# Designing a nanobody against an alpha/beta fold hydrolase

Target, an alpha/beta fold hydrolase from Burkholderiales (possibly one domain of it): MPELMLIPGLNNTGDVFAGVVQALPVGVTAHCPSCPPLERVEAIADALLETAPERFFLAGFSFGGYVALAMLARVPQRVAGIALICSDSGADTPAQRERRRAARQRAADGEYEAMIEAQAGNAFHPASLARPDLLAARRRMVSDYGAERFIAHTEAVMQRPDRTGLLDGLRPTLFVAASDDAVFPPAGVQARAAAVPGAQYVCLPDAGHLLPMEQPRALADVLAAWVSARRG

Starting nanobody, numbered sequentially rather than by an antibody scheme: EVQLVESGGGLVQPGGSLTLSCAASGFTFSDYYMAWYRQAPGKKRELVAGIYGDVPIGYMDSVKGRFTISRDNAKNSVYLQMNSLRAEDTAVYYCAANEPGLEFGSYYWGQGTLVTVSS

All structures and binding changes here are computed predictions, not measurements.

1. What does P100→W + L102→I do in the binder's CDR3 loop? It gives a better predicted binder, which becomes the parent for further swaps. The starting design has no reliable placement on the target. Now W100 hydrogen-bonds to target D88 and Q96 and lies against F184, P185 and G188, a largely nonpolar patch suited to its broad ring. Binder I102 meets target Q96, R99 and R100.

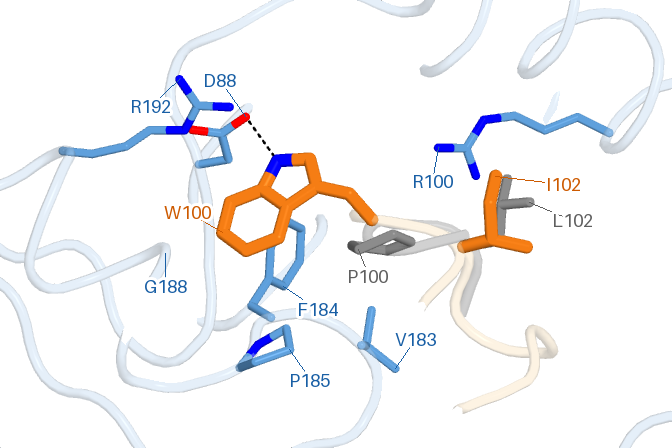
P100→W + L102→I near target D88, R100, F184 and P185, with old side chains gray, new ones orange and target residues blue. Each close-up shows one of several predicted models, with close polar atoms joined by dashes; the description keeps to bonds found in a majority of the models.

2. What about E99→N + G105→D, also in CDR3? Predicted binding improves, and both swaps are kept. Binder position 99 trades its salt bridge with target R99 for a hydrogen bond to Q96. Binder D105 takes over the salt bridge while keeping glycine's backbone bond to target N122, so the charge pairing survives alongside a new polar contact.

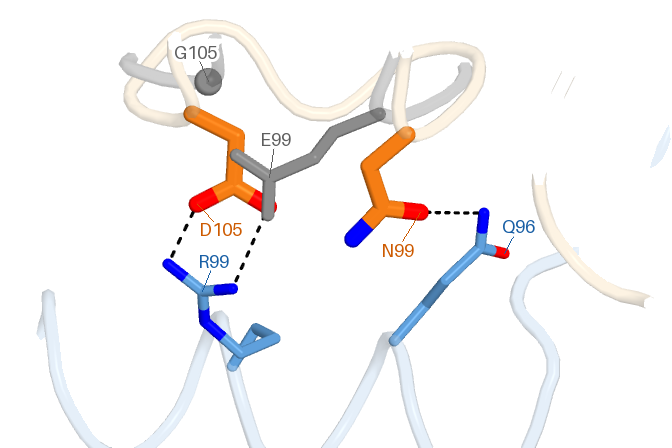
E99→N + G105→D with target Q96 and R99.

3. How does I57→L + W100→P fare? It is a far poorer predicted binder, so the parent stands. Proline keeps the backbone bond to target Q96 but loses tryptophan's contacts with D88, F184, P185 and G188. The binder shifts, and its position 57, in CDR2, leaves target A187 and A191.

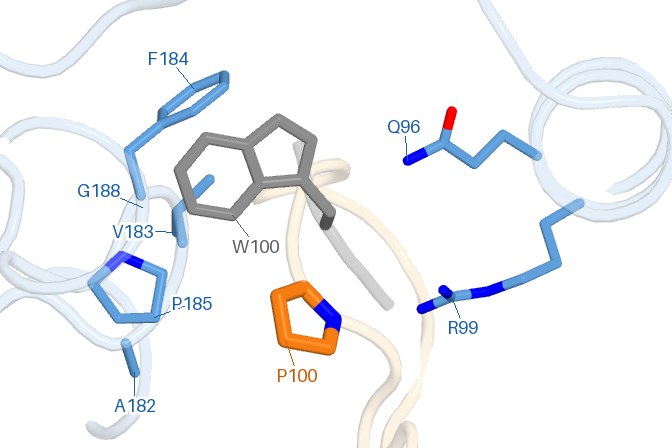
W100→P with target Q96, F184, P185 and G188.

4. What comes of G58→N + Y107→D? The result is a much poorer predicted binder and is dropped. In the parent, G58 grazes target A187 and Y107 rests against target A182. The variant cannot be placed reliably, so no new contacts explain the decline.

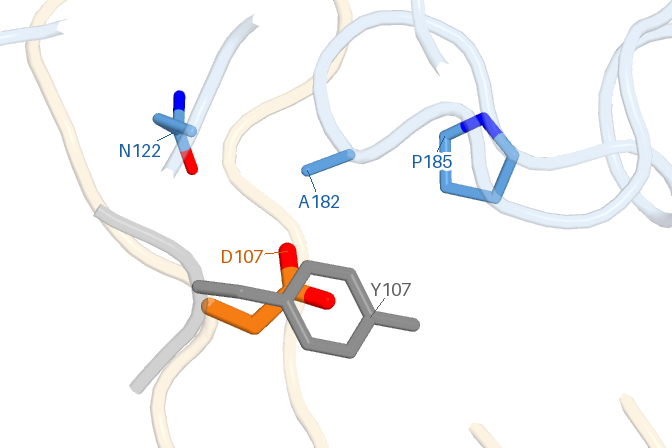
Y107→D with target N122, A182 and P185.

5. Where does V55→I + I57→P in CDR2 lead? To a better predicted binder, and a new parent. Binder V55 has no consistent contact, whereas the larger isoleucine reaches target A191 and R192. Binder position 57 gives up its packing against target A187 and A191, only brushing the latter. The extra reach may outweigh that loss, or proline may stiffen the loop helpfully.

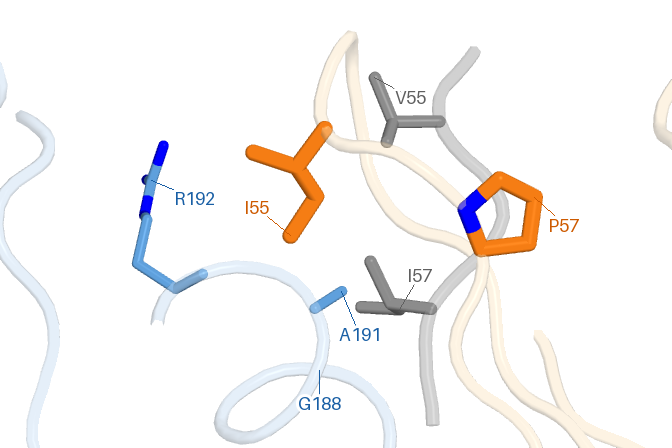
V55→I + I57→P near target A191 and R192, with the old binder laid onto the new pose.

6. What happens with G58→N + W100→P + I102→Q? Predicted binding is far poorer, and the parent stays. The swaps remove the ring lying against target F184 and P185 and put a polar amide where isoleucine meets target Q96 and R100. With no dependable model of the complex, the role of binder N58 is unclear.

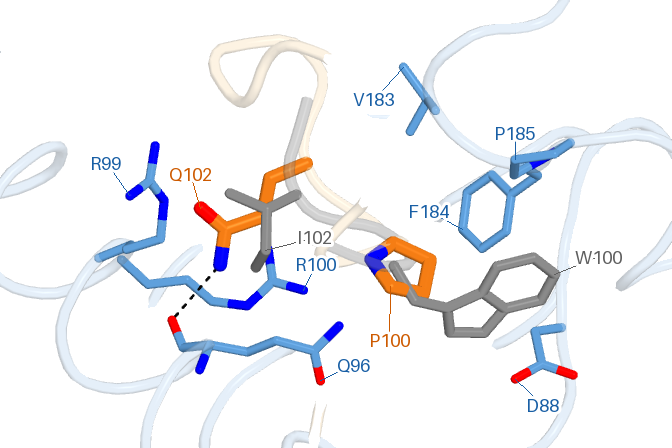
W100→P + I102→Q with target D88, Q96, R100 and F184.

7. And W100→P + I102→Q on their own? This too is a far poorer predicted binder, again without a reliable placement, and is discarded. The CDR3 pair is therefore enough to cause a large drop without the swap at binder position 58.

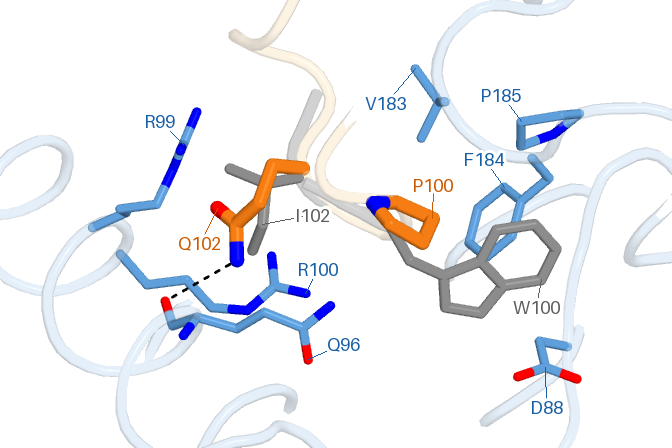
W100→P + I102→Q beside target Q96, R100, F184 and P185.

8. How does Y33→L + G58→N + Y107→D fare? It is a better predicted binder, and all three swaps carry forward. In CDR1, L33 keeps tyrosine's contact with target P185 and adds A187. Binder N58 settles against target A187 and A191, which glycine only grazes, and hydrogen-bonds to Q190. Binder D107 largely withdraws from target A182 and P185. The swaps at 58 and 107 do badly in trial 4, so context seems to matter: the smaller L33, the CDR2 swaps from trial 5, or both may accommodate them.

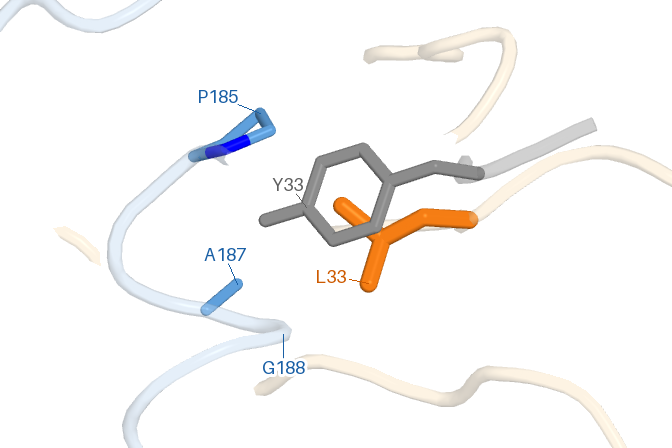
Y33→L with target P185, A187 and G188.

9. What does N98→R + W100→P + D105→S do? It makes a far poorer predicted binder, with no trustworthy placement, and is set aside. Besides the tryptophan, it replaces N98, which hydrogen-bonds to the backbone of target A182, and removes the negative charge paired with target R99. Any of these could contribute.

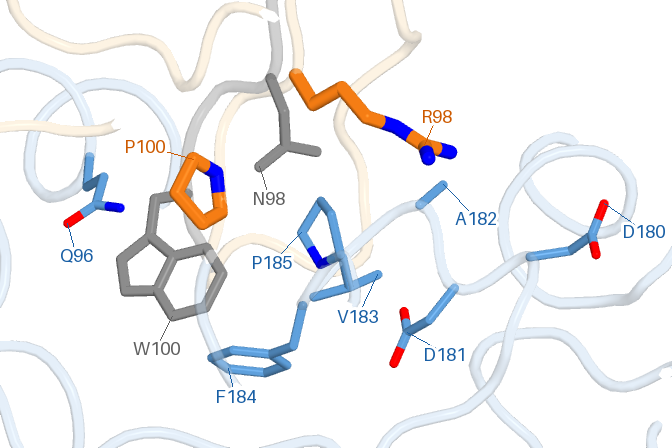
N98→R + W100→P with target Q96, A182, F184 and P185.

10. What about L33→G + E103→L? Predicted binding falls sharply, leaving the parent in place. Glycine has no side chain to cover target P185 and A187. Binder L103 picks up packing with target Q119, N122 and A123 but cannot form glutamate's salt bridge with R100. The added contact apparently does not repay these losses.

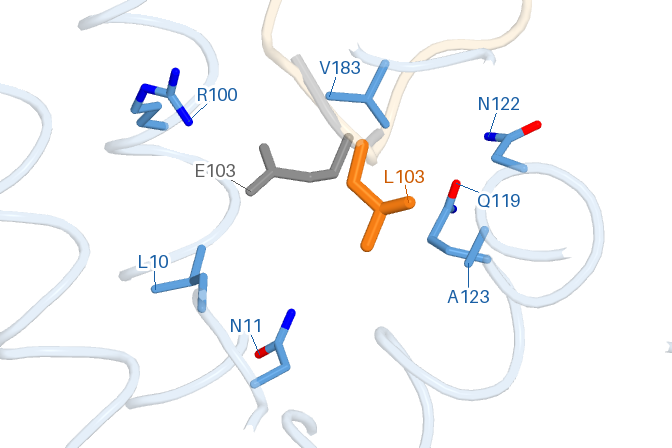
E103→L with target R100, Q119, N122 and A123.

11. What follows from W100→P + I102→L? Restoring these starting residues gives a much poorer predicted binder, which is not kept. Leucine still meets target Q96 and R100 and adds R99. Proline retains target Q96 and F184 but loses D88, P185, G188 and V189. That points to tryptophan as the larger loss, although it is never swapped alone.

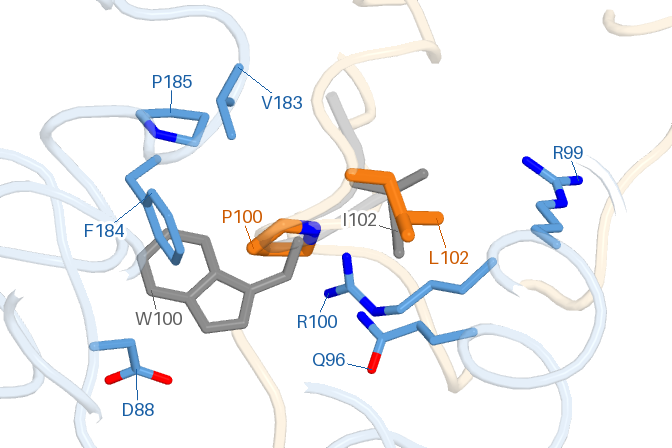
W100→P + I102→L with target D88, Q96, R100 and F184.

12. How does I55→V + P56→G + F104→I compare? It is a poorer predicted binder, so the parent remains. Contacts at binder positions 55 and 56 are unchanged, though glycine may loosen the loop. Binder I104 keeps target R99 and A103 but lacks phenylalanine's reach to R100 and Q119. Hydrogen bonds from the binder's backbone at 103 and 104 to target N122 and R99 also disappear.

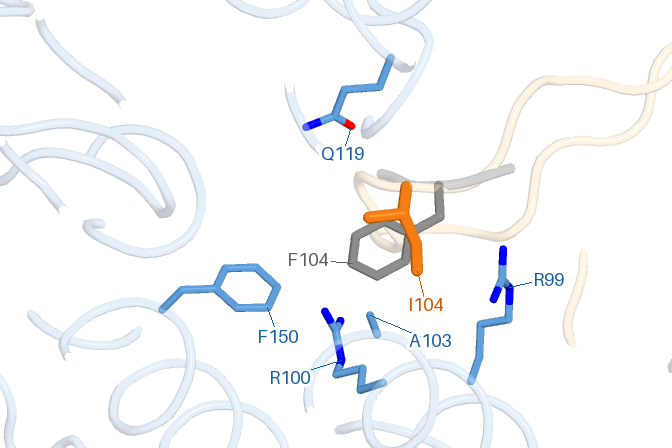
F104→I with target R99, R100, A103 and Q119.

13. What comes of E103→D + F104→Y + S106→P? A far poorer predicted binder results, and the swaps are dropped. Aspartate shortens the side chain paired with target R100, tyrosine adds a hydroxyl to a well-packed ring, and proline restricts the backbone near target N122. These are only possible causes, since the variant's placement is uncertain.

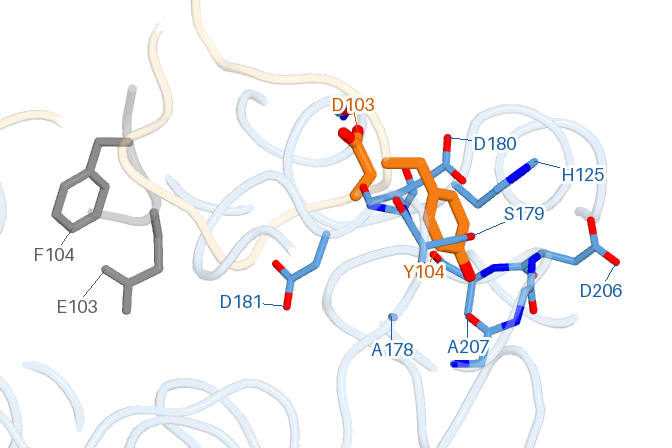
E103→D + F104→Y, with the variant laid onto the parent's pose and target G121, F124, H125 and D180 among the residues drawn.

14. What happens with G101→K + D107→P? The variant is a poorer predicted binder, and the parent holds. Binder K101 keeps glycine's backbone bonds to target R100 and V183 and adds contacts with D88, A91 and F184, but brings its positive charge close to target R160. Binder P107 sits more snugly against target A182, while binder N99 loses its bond to target Q96. Repulsion and that lost bond may outweigh the gains.

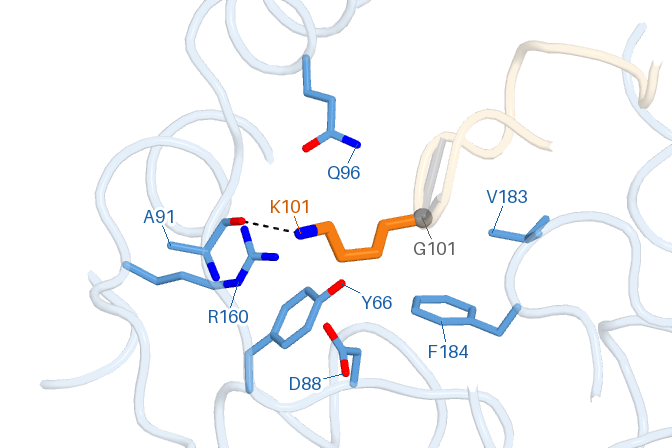
G101→K with target D88, A91, R160 and F184.

The best design comes from trial 8. It is a far better predicted binder than the start, has a confidently modelled interface, and carries Y33→L + V55→I + I57→P + G58→N + E99→N + P100→W + L102→I + G105→D + Y107→D.

Final sequence: EVQLVESGGGLVQPGGSLTLSCAASGFTFSDYLMAWYRQAPGKKRELVAGIYGDIPPNYMDSVKGRFTISRDNAKNSVYLQMNSLRAEDTAVYYCAANNWGIEFDSDYWGQGTLVTVSS

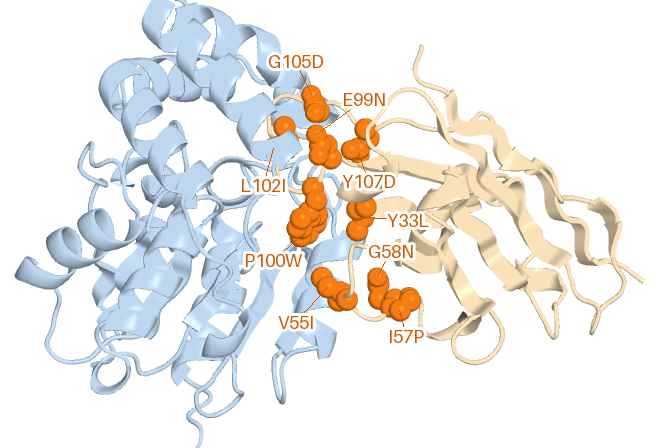
The final complex, with the target pale blue, the binder pale orange and side chains that differ from the start as orange spheres.

Against this target, the predictions favor an interface led by CDR3. At its center is a large aromatic hydrogen-bond donor, binder W100, which pairs with target D88 and covers F184, P185, G188 and V189. Acidic side chains at binder 103 and 105 complement target R100 and R99, while hydrophobic ones at binder 102 and 104 lie along the same helix. Small amides at binder 58, 98 and 99 supply hydrogen bonds, and aliphatic side chains at binder 33 and 55 cover target P185, A187, A191 and R192.

Because the swaps come in groups, advice on any single position is an inference. With that caveat, the predictions favor avoiding proline at binder 100, a positive charge at 101, glycine at 33, a smaller side chain at 104 and the loss of either salt bridge.